Target, a TusA family sulfurtransferase from Caulobacteraceae: MAEITIDARGHRCPVPTLRLRRAMQEAEPGDILILHASDPMARIDVPHFLSDLPADLASVETAENGDLSFRIILTGRLR

Starting design, an 80-residue minibinder: GKHKKNKLDFDLSEYDIEDLEDFAGKFLKKIRPVYEAYKKSLEKEPDEKIRKAAIKNVDESIEQIDDIEDAIEELKKKQN

Predicted complex (target, then binder):
């Protein structure tokens, strides 16, 4: 089990989700992905993106400056 | 066109065309109407400054979807 961090702060949606998708392709089931985003629309994108993929959104944290951190558990392969 | 170069906020060369097509077909197609519905809901925000800034942000994200789809089409023309 690995923990993989994707720093997508400074990118406008839907780009943070594209970067998340790339990391998920290279990850193994059971891996944890931490996505950092500064675009508040990521709250819309990430749950919709994950809804039909083998992944669970375990938590969403909001920093004081509004930056978002998504904890995602991969449960299967995308490819 | 004046804005044809570097219109994306990411490096397109980092992605295979098949991966971009999959992302567009599965996610971008789904999320575009969600963005439009969210934009419509923002019209009810009473604070003009907040409303305009939020709508501008949604419009720029919709434009980025269009730019990604355009970039895919250009890559398909250059394939081979």
């Amino acid at each position: 089990m690995a923990e993989i961090t994707i720093d997508a702060r400074g990118h406008r949606c839907p780009v943070p989700t594209l970067r998340l998708r790339r990391a998920m392709q290279e990850a193994e089931p059971g891996d944890i992905l931490i996505l950092h985003a500064s675009d508040p629309m990521a709250r819309i994108d990430v749950p919709h993106f994950l809804s039909d993929l083998p992944a669970d959104l375990a938590s969403v944290e909001t920093a004081e400056n509004g930056d978002l951190s998504f904890r995602i558990i991969l449960t299967g392969r995308l490819r | 066109g004046k804005h044809k170069k570097n219109k994306l906020d990411f490096d397109l060369s980092e992605y295979d065309i098949e991966d971009l097509e999959d992302f567009a077909g599965k996610f971008l197609k789904k999320i575009r109407p969600v963005y439009e519905a969210y934009k419509k809901s923002l019209e009810k925000e009473p604070d003009e400054k907040i409303r305009k800034a939020a709508i501008k942000n949604v419009d720029e994200s919709i434009e980025q979807i269009d730019d990604i789809e355009d970039a895919i089409e250009e890559l398909k023309k250059k394939q081979n």

All structures and binding outcomes here were predicted by computation, and none was measured in an experiment.

The site on the target had a hydrophobic middle (P14, V15, L18, M41, I44, F49), bordered by arginines (R12, R21, R22) and aspartates (D39, D45, D52). The binder covered it with a loop and two helices. Its first helix laid F23, F27 and Y35 across the middle and paired D19 and D22 with target R21, while its second ran past target R12, C13 and P14. Mutations always refer to the binder, and each trial was compared with the parent, the best design up to that point.

Trial 1 was Y35I/S61V, which was predicted to bind about as well as the parent. I35 gave up the tyrosine's hydrogen bond to target D45 but still touched target M41. In the second helix, V61 traded a hydrogen bond to the target C13 backbone for packing against target R12 and C13. Either those bonds were dispensable or the changes offset each other. The parent stayed.

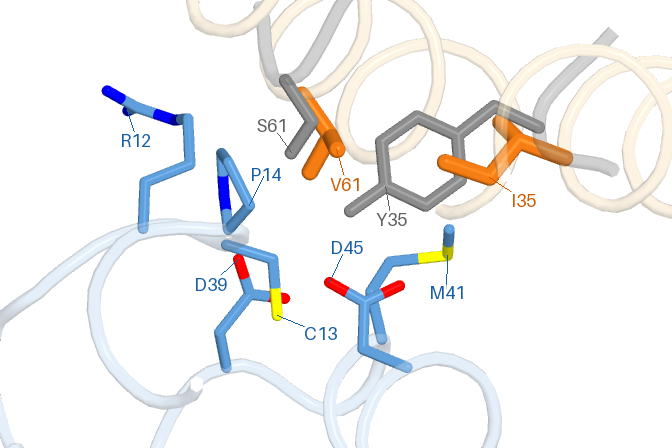
Y35I/S61V near target R12, C13, M41 and D45, with old side chains in gray, new ones in orange and target residues in blue. Throughout, dashed lines are the polar contacts of just the one model drawn; a bond that most other predictions lack is treated as absent in the text.

Trial 2 made E14L/F27L, and the calculations indicated that it disfavored complex formation. Loop residue 14 kept its backbone hydrogen bond to target R22, and L27 reached the same target residues as F27 had (T17, D45, H48, F49). Leucine may have filled that space less fully than an aromatic ring, though the two mutations were not separated.

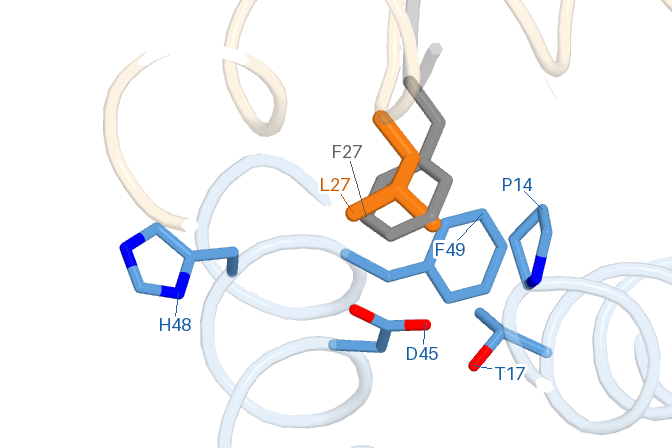
F27L among target T17, D45, H48 and F49.

In trial 3, E14G/D16K, the computed affinity improved over the parent. G14 retained the backbone bond to target R22, and position 16, also in the loop, had no stable contact before or after. Nearby, binder F10 shifted from target L18 to target H11 and R19, and further off binder Y38 picked up target M41. Glycine may have let the loop settle differently, but the contacts gave no clear cause. Both mutations were carried forward.

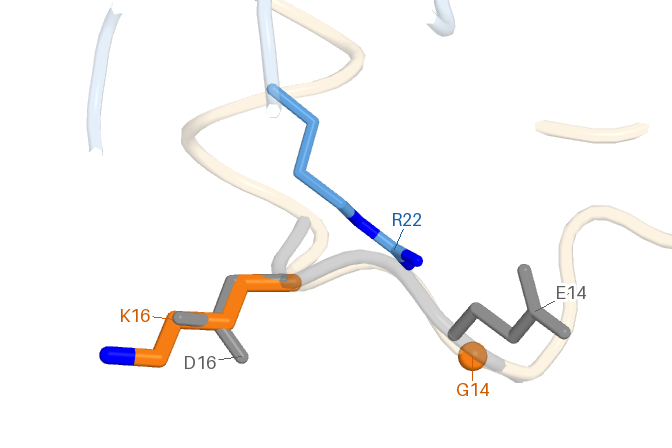
E14G/D16K with target R22.

Trial 4, D19L/L28T, was predicted to reduce affinity sharply. L19 still lay against target R21 and Q25, but could not form the aspartate's salt bridge and hydrogen bond with them. Further along the first helix, T28 lost the leucine's contact with target P14. A polar anchor and a hydrophobic contact went together, and either could have mattered.

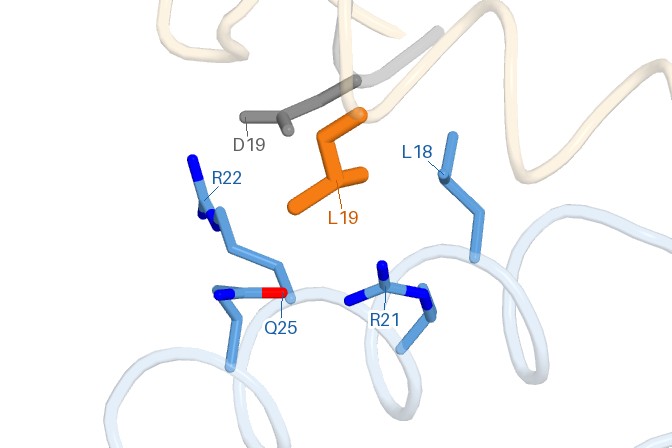
D19L beside target L18, R21, R22 and Q25.

Trial 5 swapped in S13T/Y35H and gave a weaker binder in the model. Loop position 13 made no lasting contact either way. H35 preserved both the packing on target M41 and the hydrogen bond to target D45, so lost contacts did not explain the result. Possibly the smaller, more polar ring suited the methionine less well.

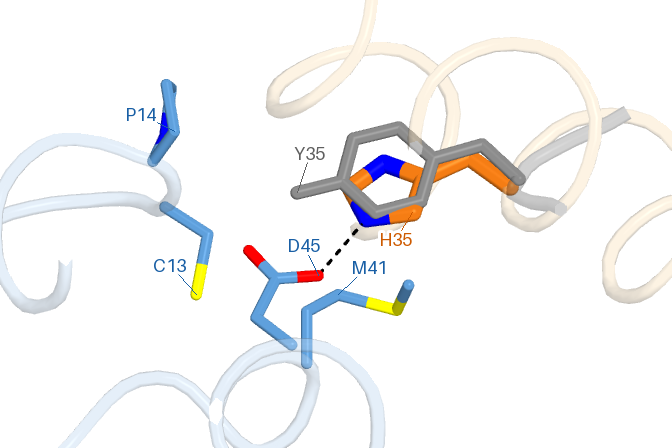
Y35H near target M41 and D45.

With D19N/F23M in trial 6, the binder was expected to bind far worse. The neutral N19 let go of target R21 and Q25. Whereas F23 had rested on target T17, L18 and R21, M23 lay against target R21, R22 and Q25, and the loop's contacts rearranged too. That suggested this end of the binder had slipped out of position.

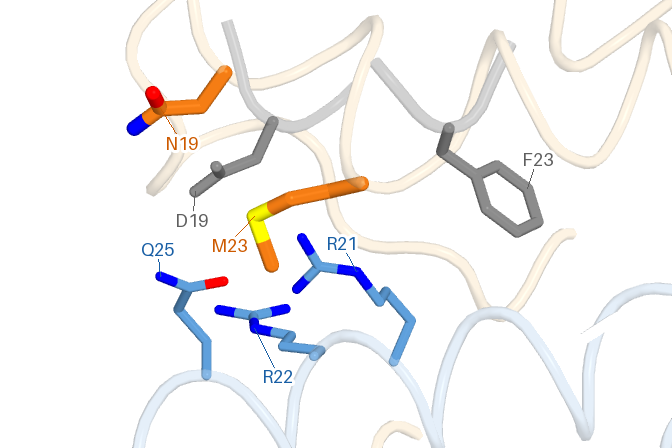
D19N/F23M near target R21, R22 and Q25, with the old binder overlaid on the new pose.

Trial 7, N6H/I65V, was calculated to be neutral toward complex formation. Neither residue at loop position 6 engaged the target steadily, and V65 in the second helix touched target P14 as isoleucine had. A slightly smaller branched side chain apparently sufficed, but the parent was kept.

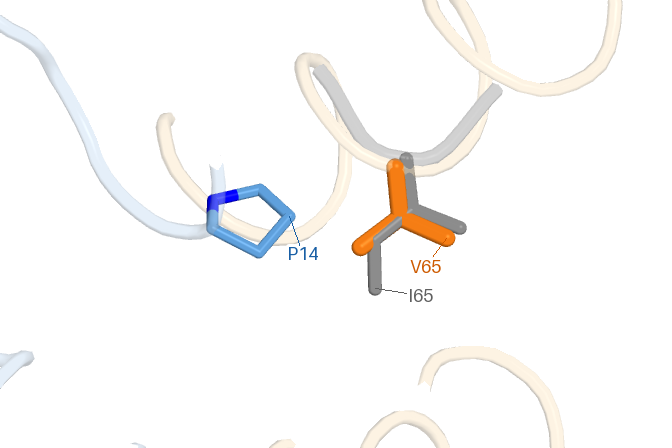
I65V against target P14.

In trial 8, F27E/Y38H, predicted affinity declined. H38 kept the tyrosine's contacts with target M41 and I44. E27, however, retained only target F49 among the phenylalanine's partners and brought a negative charge close to target D52. Lost packing and repulsion were the likely costs, and binder D19 also lost its salt bridge to target R21.

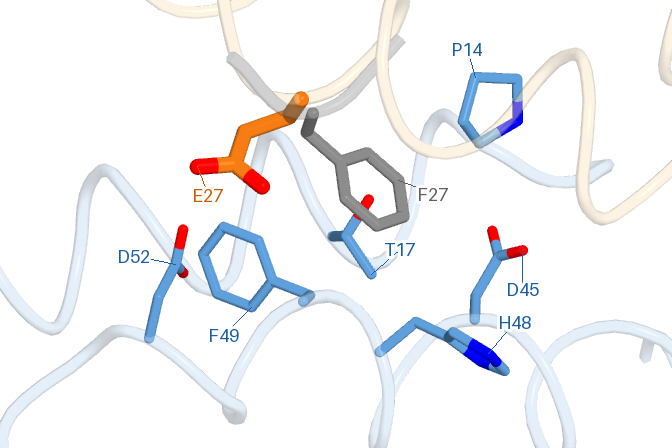
F27E with target T17, D45, H48, F49 and D52.

Trial 9, V34S/S61E, was modelled as affinity-reducing. V34 had packed against target H48, which the small, polar S34 only grazed. E61 made fuller contact than serine with target R12, D39 and M41, but put its carboxylate near that of D39 without forming a salt bridge to R12. Either mutation could have been responsible.

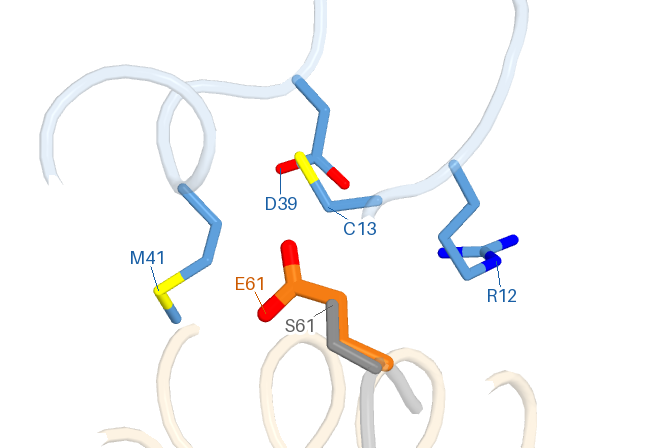
S61E near target R12, C13, D39 and M41.

Trial 10 introduced D9Y/S61D and yielded a stronger predicted binder. In the loop, Y9 only brushed target H11, where D9 had made no stable contact in the parent. D61 replaced the serine's glancing contacts with packing on target R12 and C13 and a salt bridge to R12, although it too sat near target D39. The shorter acid may have met the arginine better than glutamate did, but its effect was not isolated from that of Y9. Both mutations joined E14G/D16K in the parent.

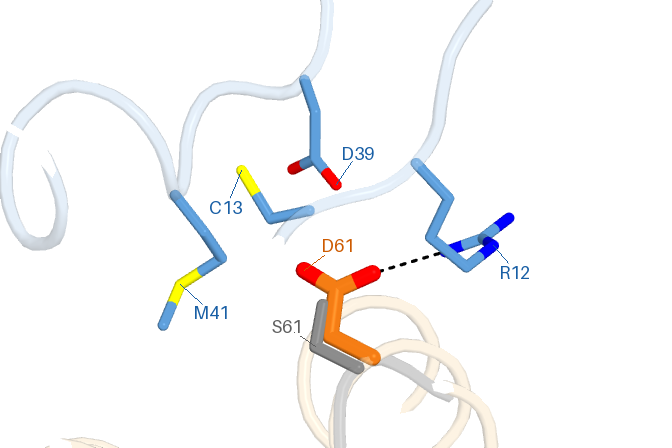
S61D near target R12, C13, D39 and M41.

Trial 11 was E18L/Q64R, predicted to bind worse than this new parent. Binder position 18 stayed out of the interface. In the second helix, R64 exchanged the glutamine's hydrogen bond to the target R12 backbone for one to the target C13 backbone. It also placed a positive charge beside target R12, a plausible source of repulsion.

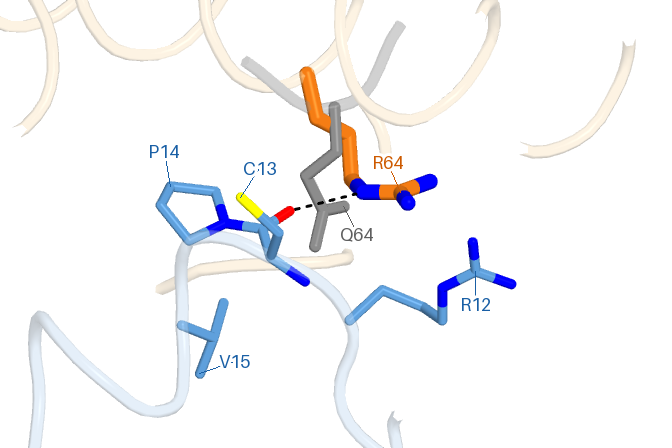
Q64R beside target R12, C13, P14 and V15.

For trial 12, Y38E/D61S, the calculations indicated less favorable complex formation. E38 held on to target I44 but lost target M41. Going back to S61 removed the salt bridge with target R12 and left a hydrogen bond to the target C13 backbone. The two losses may have added up.

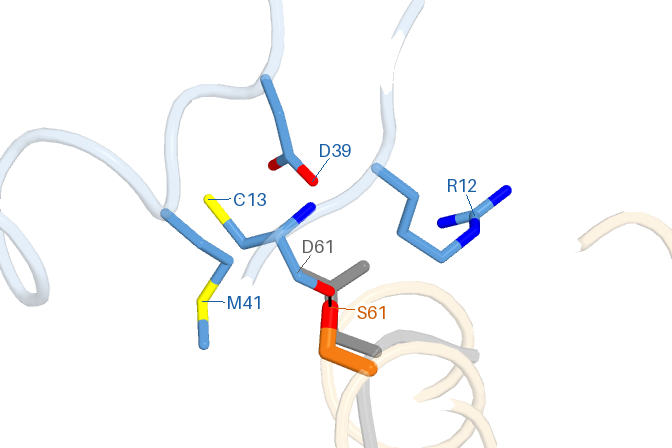
D61S with target R12, C13, D39 and M41.

In trial 13, Y35K/E60D, computed affinity fell far below the parent's. D60 maintained the salt bridge to target R12. K35 gained one with target D45 but left target M41, and binder I65 came off target P14. The new charge pair seemed a poor substitute for hydrophobic cover on the methionine.

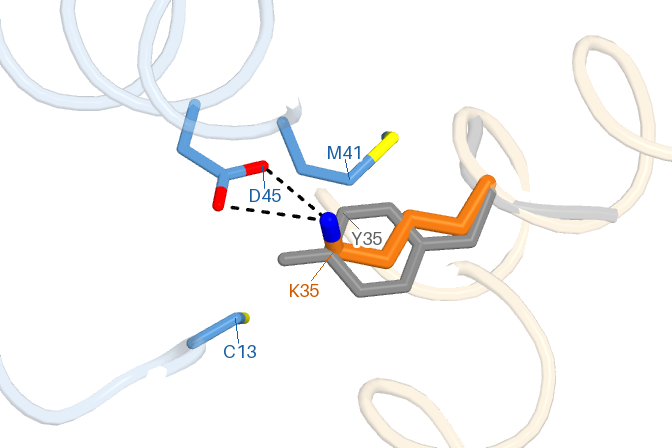
Y35K among target C13, M41 and D45.

Trial 14, D19E/L20Q, was also predicted to be strongly affinity-reducing. Despite keeping the charge, E19 lost the aspartate's hold on target R21 and Q25, while Q20 lost the leucine's packing on target L18. Side-chain length may have mattered at 19, or the polar replacement at 20 may have loosened the start of the helix.

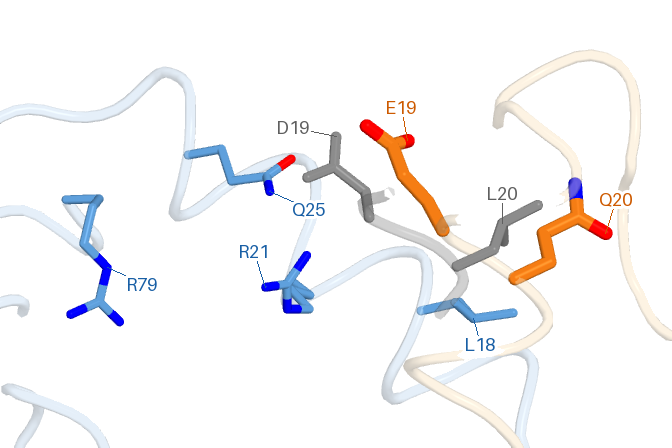
D19E/L20Q near target L18, R21, Q25 and R79.

Trial 15 swapped in N57H/Q64N, and modelled binding ended up much like the parent's. H57 kept the hydrogen bonds to target R12 and D39 and added packing there and on target P40. N64 still reached the target R12 backbone and P14. Binder E60 and D61 lost their packing against target R12, perhaps cancelling any gain, and the pair was not adopted.

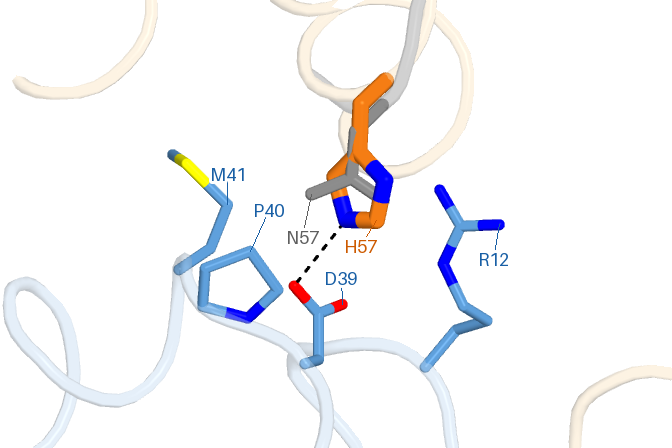
N57H beside target R12, D39, P40 and M41.

With Y38E/E63F in trial 16, the binder was expected to bind about the same, so the parent stayed. This time E38 touched both target M41 and I44, as tyrosine had, and position 63 had no steady contact in either form. An aromatic ring at 38 therefore did not appear essential.

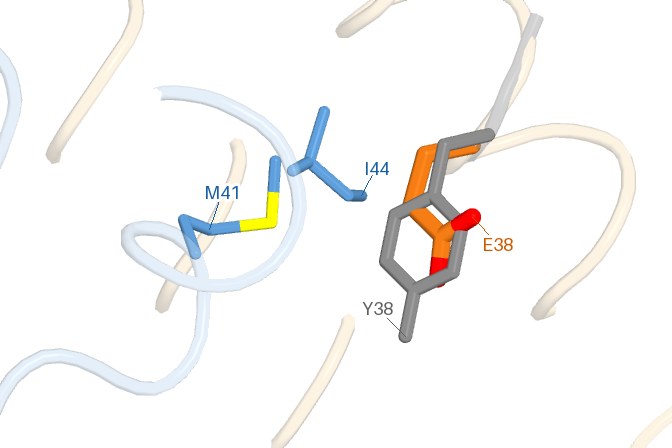
Y38E against target M41 and I44.

Trial 17, E60D/D61S, was calculated to be neutral toward complex formation. D60 still touched target R12 and S61 only skimmed it, so both salt bridges to that arginine were gone. The contacts did not explain why this cost so little, and the result cautioned against crediting D61 alone for trial 10.

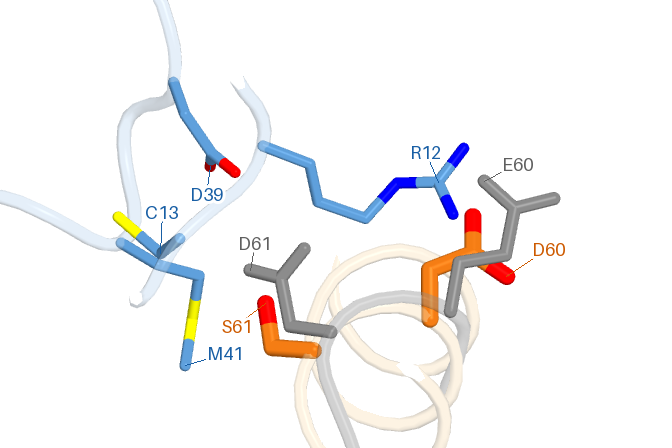
E60D/D61S near target R12, C13, D39 and M41.

The best design overall came from trial 10 and carried D9Y/E14G/D16K/S61D relative to the start: GKHKKNKLYFDLSGYKIEDLEDFAGKFLKKIRPVYEAYKKSLEKEPDEKIRKAAIKNVDEDIEQIDDIEDAIEELKKKQN

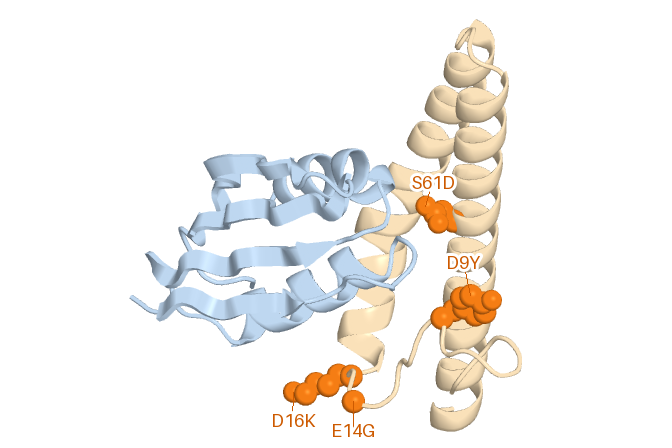
The whole final complex, with the target in pale blue, the binder in pale orange and side chains that differ from the start as orange spheres.

Against this target, the predictions favor a first helix with a hydrophobic face: L20 on target L18, F23 and L28 around target P14, F27 against target H48 and F49, and I31 and V34 on target H48. They also favor aspartate at binder position 19, facing target R21 and Q25. Every replacement of it came with a large predicted loss, though always alongside a change to one of those hydrophobic residues. Binder position 35 appears to need hydrophobic bulk on target M41 more than a bond to target D45, while 38 and 65 look more tolerant.

In the second helix, the predictions favor hydrogen-bonding or acidic side chains at 57, 60, 61 and 64 around target R12, with no single salt bridge there appearing indispensable. In the loop they favor G14 with K16, and Y9 in combination with D61. They argue against putting charge into the hydrophobic face at 27 or 35, shrinking that face or making it polar, and placing an arginine at 64 next to target R12.